Client: Which surface does my nanobody cover on this C_GCAxxG_C_C family protein from Campylobacter?

The target: MTEEEARTAFGCGQNCTQIVLNQICGDCLSTEMIKNISTCFEGGMYCGKTCGAVVGAYMAIGLKCKNAKDLKAKFDKKFINEFKSLECKDILGYDLSKKDELKEIINQNLFSKICPKAVKFAVDFLDNQN

The starting nanobody: QVQLQESGGGLVQAGGSLRLSCTVSGRSVGDGIMGWFRQAAGKGREFVAAMSWGGDDTYHTDSVKGRFTISKDSAKNTMYLQMNSLKPEDTAVYYCAHGENPYGYGLVSGYDNWGQGTQVTVSS

Predicted complex (target, then binder):
């Protein structure tokens, strides 16, 4: 999955968690189930917490990998090295749960600039774990 | 249900202006969010501008800041997008949308109801 493909999926109404699950778990979960279980995790659970791409990765790891805890730890280290945090507010540079900071995220279009990169990273990591 | 109808699209030369309207009918949008998105050929919908309906919050993406202004007329149940200094890259189908997610202003997933869209074409 390319960064631009991830951005297009956001523009079709998918969230970070949904995109990761559709790419990695589409063979074992229905489209409707993926949408339903992913819905509440966008925007760091609407409070700037864990990035939705990270949540999607954890779900995919749990569904598809026998050594899930080891792979989760490896994912966390690589993701933090790339994005400096697992948390949406740190990755975006603003806490969306605070009105003035949400305004900066929206006005600078940071969801579109940054979130596709996090989704692509998570998908690339999971694809490389054959 | 909230129903949305866009109007005001058309063909305009670069540097020109258009005003899009979004007429809202059905149930009240009270304290919800309203937004304008656009879709160029072969791409997903992208955020343009948004506002709270019950408050005074407005948002504009960087590429339209200073050129586009979102507004409302509550008496007419109508949202507007004033588009000035239009560029060929503004060519797209423009959609208005309504949602109730107070954090979802810039996200397509933040909106539950959509209009059918109005074409804006900016010639060079």
């Amino acid at each position: 999955m390319t960064e631009e493909e991830a951005r297009t999926a956001f523009g079709c109404g998918q969230n970070c968690t949904q995109i990761v699950l559709n790419q990695i778990c589409g063979d074992c979960l229905s489209t409707e189930m993926i949408k339903n279980i992913s819905t509440c995790f966008e925007g760091g659970m609407y409070c700037g917490k864990t990035c939705g791409a990270v949540v999607g990765a954890y779900m995919a790891i749990g569904l598809k990998c026998k050594n899930a805890k080891d792979l989760k730890a490896k994912f966390d280290k690589k993701f933090i090295n790339e994005f400096k945090s697992l948390e949406c507010k740190d990755i975006l540079g603003y806490d969306l749960s605070k009105k003035d900071e949400l305004k900066e995220i929206i006005n600078q279009n940071l969801f579109s600039k940054i979130c596709p990169k996090a989704v692509k990273f998570a998908v690339d990591f999971l694809d490389n774990q054959n | 249900q909230v129903q949305l109808q866009e109007s005001g699209g058309g063909l305009v030369q670069a540097g020109g202006s258009l005003r899009l309207s979004c007429t809202v009918s059905g149930r009240s949008v009270g304290d919800g969010i309203m937004g304008w998105f656009r879709q160029a050929a072969g791409k997903g919908r992208e955020f343009v501008a948004a506002m709270s309906w019950g408050g005074d919050d407005t948002y504009h993406t960087d590429s339209v800041k200073g050129r586009f202004t979102i507004s409302k007329d509550s008496a007419k149940n109508t949202m507007y997008l004033q588009m000035n200094s239009l560029k060929p890259e503004d060519t797209a189908v423009y959609y208005c949308a309504h949602g109730e997610n107070p954090y979802g202003y810039g996200l397509v997933s933040g909106y539950d109801n959509w209009g059918q869209g109005t074409q804006v074409t900016v010639s060079s």

Consultant: Mainly the target's helical stretch around Lys99 to Lys113, plus patches near Gly11 and at Glu42 and Tyr46. The binder uses CDR2, CDR3 and some framework, numbered sequentially along its chain. All structures and binding outcomes here are computed, not measured.

Client: What's the verdict on p.Asp57Asn with p.Tyr103Leu?

Consultant: Unfavourable, with weaker predicted binding. In the starting binder, CDR2's Asp57 forms a salt bridge with target Lys99, and CDR3's Tyr103 rests against target Tyr46 and Leu96. Removing the charge or the ring could be responsible, but the variant has no reliable pose to inspect.

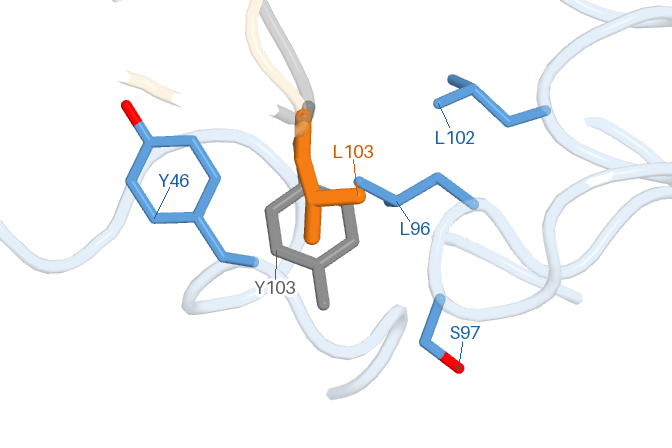
The p.Tyr103Leu site near target Tyr46 and Leu96, with the old side chain gray, the new one orange and target residues blue. Here and below, any dashes link polar atoms that lie close in one sampled model; only those that persist from model to model count as bonds in the text.

Client: Is the p.Tyr59Phe, p.Gly106Tyr variant worth pursuing?

Consultant: No, it's predicted to bind far worse, with an uncertain placement. CDR2's Tyr59 lies against target Lys103 and Ile106, while CDR3's Gly106 only grazes that isoleucine. The lost hydroxyl may matter, or a ring may not fit where glycine sits.

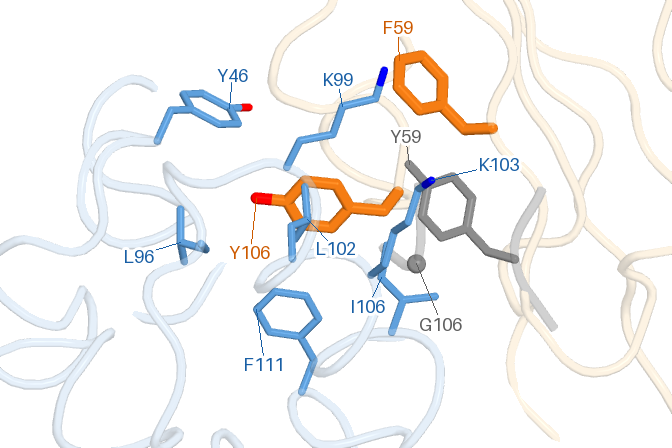
The p.Tyr59Phe and p.Gly106Tyr sites with target Lys103, Ile106 and Phe111.

Client: Is p.Tyr59Asn with p.Asn101Leu likely to strengthen binding?

Consultant: No, it probably weakens it greatly. Binder position 59 loses its broad ring, and leucine cannot make the hydrogen bonds from CDR3's Asn101 to target Glu42 and Tyr46. No dependable complex emerges to show which loss counts.

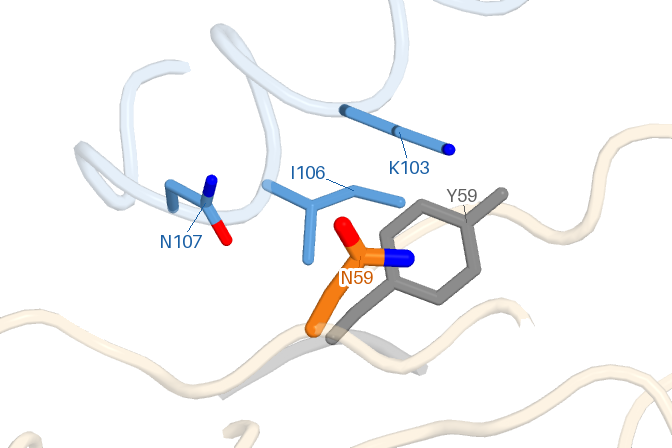
The p.Tyr59Asn site with target Lys103, Ile106 and Asn107.

Client: Is p.Tyr59Ile with p.Ser109Pro an improvement over the running best?

Consultant: No, it's a large predicted step backward, and the docking is unresolved. Isoleucine lacks tyrosine's flat face. Proline removes the hydrogen bond from CDR3's Ser109 to target Glu42 and may also distort the loop.

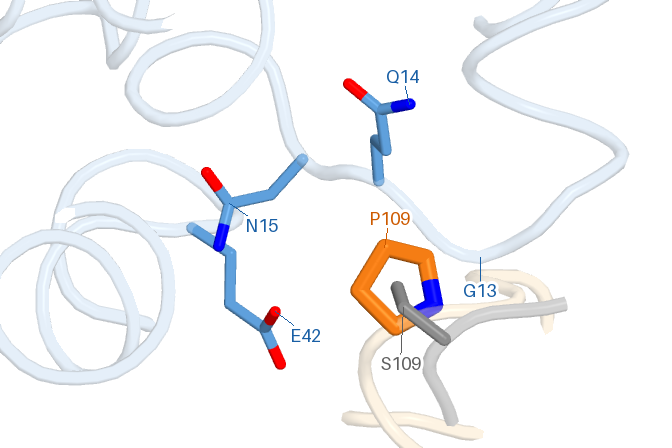
The p.Ser109Pro site with target Gly13 and Glu42.

Client: Does the p.Gly106Tyr, p.Leu107Gly variant bind less well than the running best?

Consultant: Yes, much less well in the model, which finds no convincing pose. CDR3's Leu107 normally sits against target Phe111. Glycine gives up that hydrophobic contact, and the neighbouring tyrosine may crowd the interface.

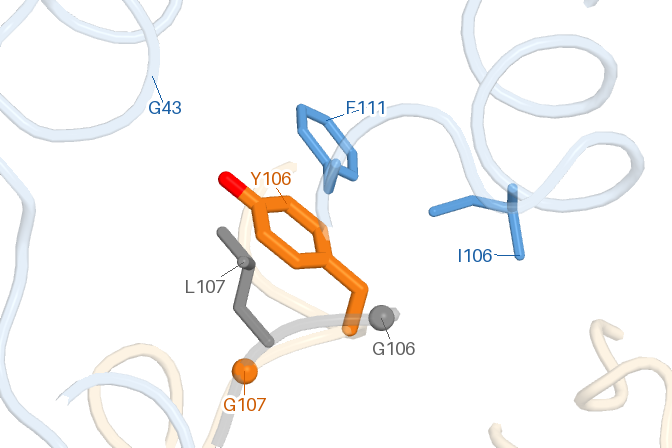
The p.Gly106Tyr and p.Leu107Gly sites with target Ile106 and Phe111.

Client: Does p.Tyr103Phe with p.Ser109Glu weaken or strengthen binding?

Consultant: It's expected to weaken it sharply. Phenylalanine keeps the ring that meets target Tyr46 and Leu96, but glutamate puts a negative charge near target Glu42, serine's former partner. Repulsion is plausible, though neither substitution is isolated and the pose is unreliable.

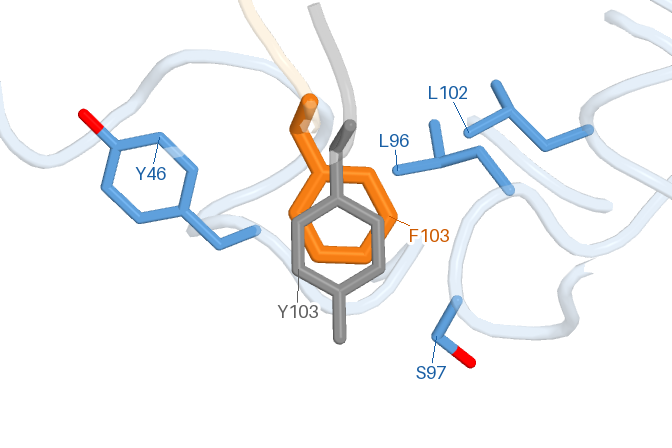
The p.Tyr103Phe site with target Tyr46 and Leu96.

Client: What's the verdict on p.Ile33Ala with p.Gly104Leu?

Consultant: Favourable: predicted binding improves, and both carry forward into the running best. CDR1 position 33 has no stable target contact either way. CDR3's Gly104 has none either, but leucine there reaches target Glu42 and Tyr46. Covering that aromatic ring could explain the gain, although the alanine may contribute indirectly.

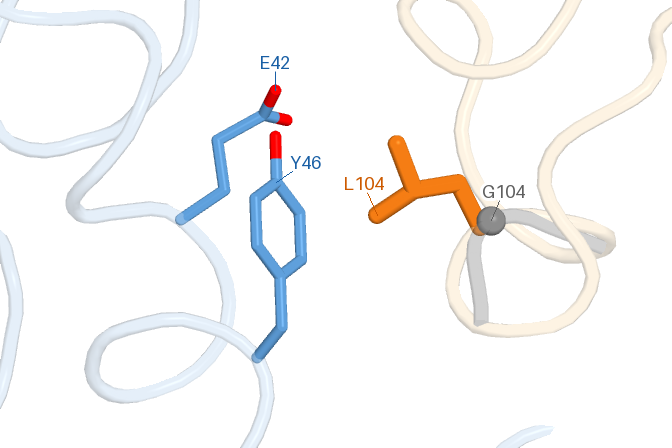
The p.Gly104Leu site with target Glu42 and Tyr46.

Client: Is the p.Ser28Thr variant worth pursuing?

Consultant: Not for binding; the prediction is about unchanged, so the binder keeps serine. Neither side chain at this CDR1 position engages the target consistently. Binder Leu104 loses its contact with target Glu42, at no evident cost.

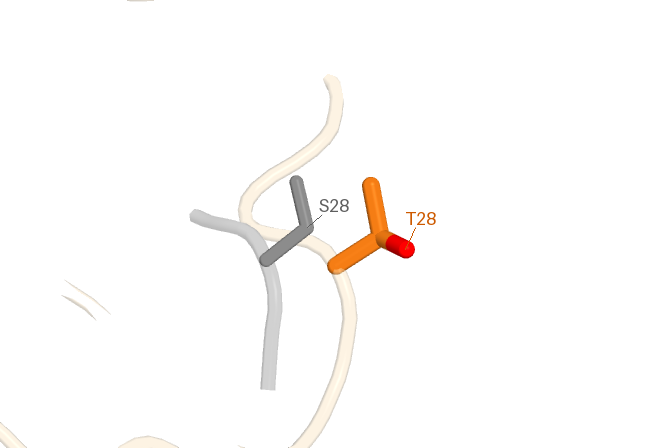
The p.Ser28Thr site, with no target residue close enough to draw.

Client: Is p.Leu107Tyr likely to strengthen binding?

Consultant: No, it probably weakens it. The tyrosine keeps leucine's contact with target Phe111 and also reaches target Phe10. That added contact doesn't explain the decline; perhaps a rigid ring fits this spot poorly.

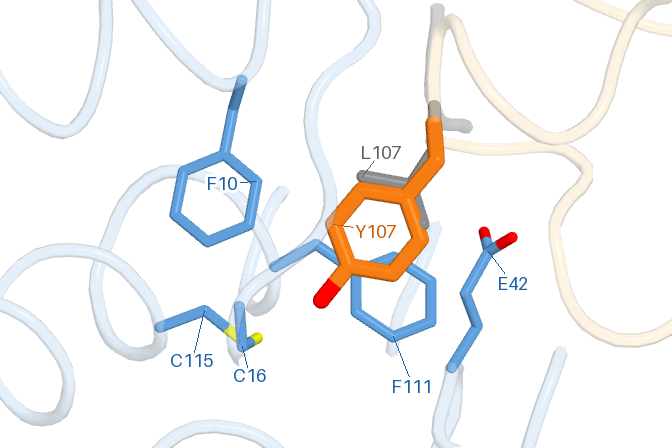
The p.Leu107Tyr site with target Phe10, Glu42 and Phe111.

Client: Is p.Leu107Phe an improvement over the running best?

Consultant: No, it's a predicted step backward. It likewise touches target Phe10 and Phe111, while binder Asp57 and Tyr103 gain packing against target Lys99 and Ser97, respectively. Since both aromatics fare worse, I suspect the ring's size or shape, rather than tyrosine's hydroxyl alone.

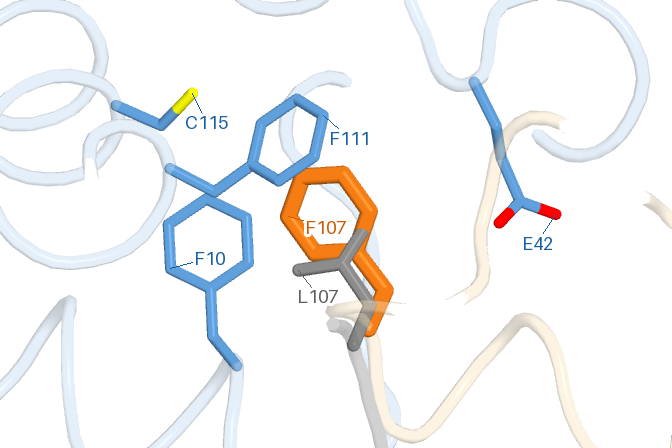
The p.Leu107Phe site with target Phe10, Glu42 and Phe111.

Client: Does the p.Asn101Tyr, p.Leu107Val variant bind less well than the running best?

Consultant: Yes, less well by prediction. In the running best, Asn101 only brushes target Tyr46, and its replacement makes no lasting contact. Valine still meets target Phe111, but binder Tyr103 lets go of target Leu96. The shorter valine may fill the space less snugly, though either substitution could be responsible.

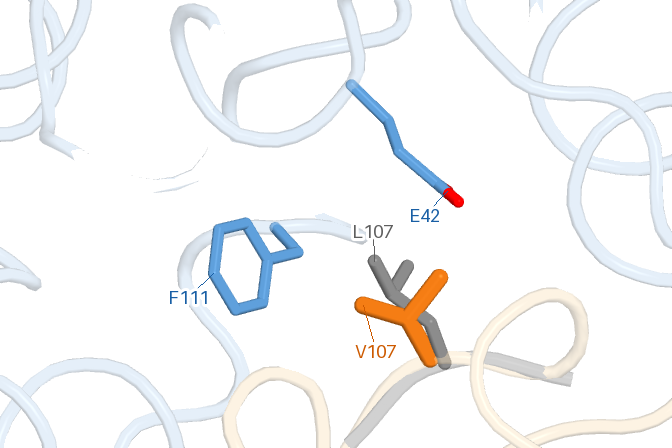
The p.Leu107Val site with target Glu42 and Phe111.

Client: Does p.Tyr59Glu with p.Leu107Pro weaken or strengthen binding?

Consultant: It weakens predicted binding severely, leaving no trustworthy pose. Glutamate might pair with target Lys103, but is a poor partner for the hydrophobic target Ile106. Proline shortens the reach toward target Phe111 and constrains CDR3's backbone.

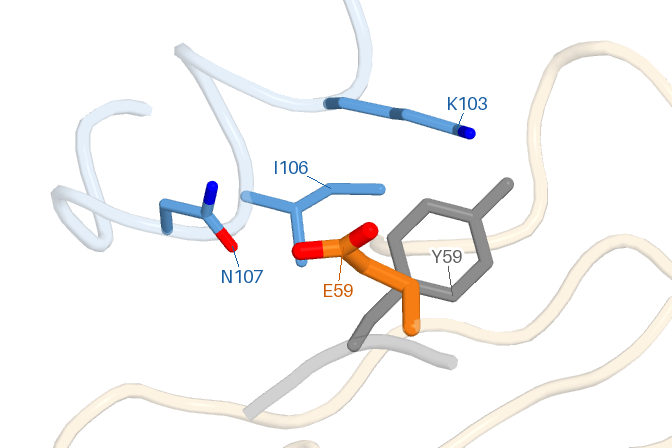
The p.Tyr59Glu site with target Lys103, Ile106 and Asn107.

Client: What's the verdict on p.Tyr59Trp with p.Leu107Phe?

Consultant: Very unfavourable, with much weaker computed binding and an unsettled placement. The phenylalanine alone does less damage, so tryptophan seems to add to it. Its larger ring may not fit where tyrosine meets target Lys103 and Ile106.

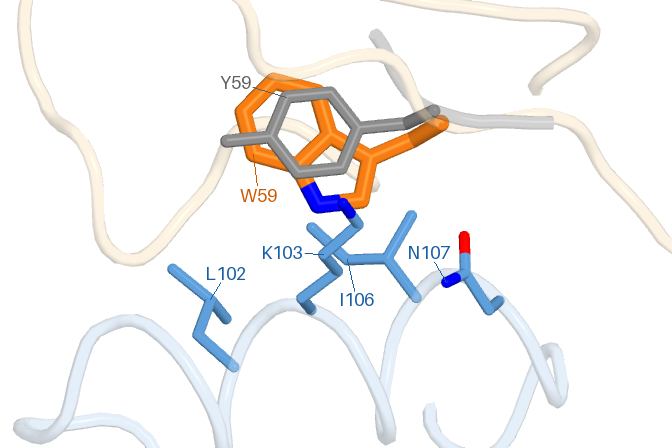
The p.Tyr59Trp site with target Leu102, Lys103 and Ile106.

Client: Is the p.Gly106Ala variant worth pursuing?

Consultant: Yes, it's predicted to bind far better and becomes the running best. Where glycine hardly reaches target Ile106, alanine's methyl sits against it. Binder Leu104 also gains target Phe111, while binder Tyr103 loses target Leu96. The methyl plausibly fills a small gap and steadies the loop; both variants with tyrosine here fare badly, suggesting limited room.

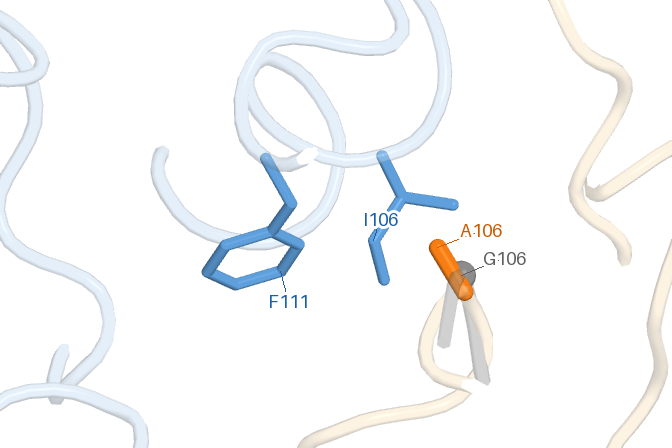
The p.Gly106Ala site with target Ile106 and Phe111.

Client: Is p.Thr58Asp with p.Pro102Gly likely to strengthen binding?

Consultant: Yes, likely, and both are kept. CDR2 position 58 just skims target Lys103 before and after, and CDR3 position 102 makes no firm contact, so contacts don't explain it. Aspartate might attract nearby lysines, or glycine might relax the loop.

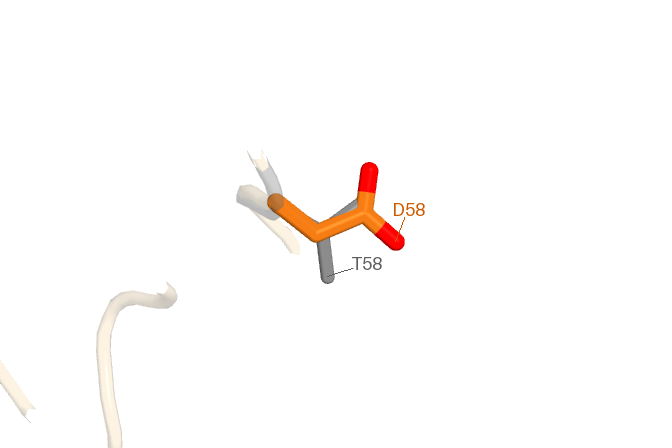
The p.Thr58Asp site, with no target residue close enough to draw.

Client: Which design comes out best overall?

Consultant: That one, combining p.Ile33Ala, p.Thr58Asp, p.Pro102Gly, p.Gly104Leu and p.Gly106Ala. It is predicted to bind far better than the start, with a confidently modelled interface.

Its sequence: QVQLQESGGGLVQAGGSLRLSCTVSGRSVGDGAMGWFRQAAGKGREFVAAMSWGGDDDYHTDSVKGRFTISKDSAKNTMYLQMNSLKPEDTAVYYCAHGENGYLYALVSGYDNWGQGTQVTVSS

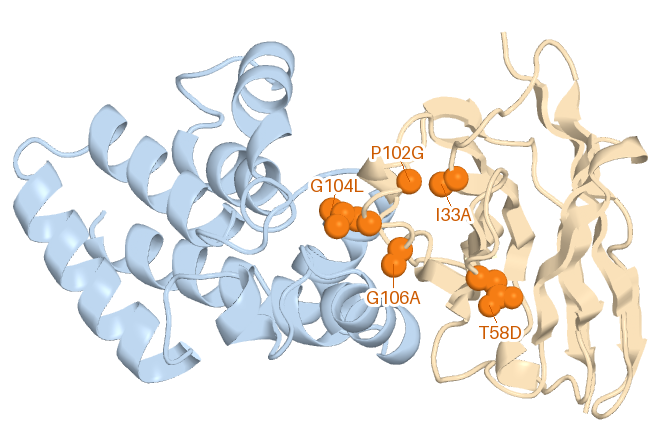
The final complex, with the target pale blue, the binder pale orange and the substituted side chains as orange spheres.

Client: So what does this target want from a binder?

Consultant: The predictions favor closely fitted hydrophobic side chains. The binder's Phe47, Tyr59, Tyr105 and small Ala106 gather around target Ile106. Its Leu104 spans target Glu42, Tyr46, Leu96 and Phe111, its Leu107 also meets Phe111, and its Val108 covers target Gly11 and Gly13.

Polar contacts complete the interface. The binder's acidic Asp57 and Asp62 pair with target Lys99 and Lys113, respectively, and its Ser109 hydrogen-bonds to target Glu42. Its framework Arg45 bonds to the backbone of target Gly11, while its His60 and Asp62 use their backbones to hold target Asn107.

The predictions disfavor aromatic rings at binder position 107. They also argue against replacing binder Tyr59 or Ser109, or putting tyrosine at binder position 106, though that evidence comes only from paired substitutions.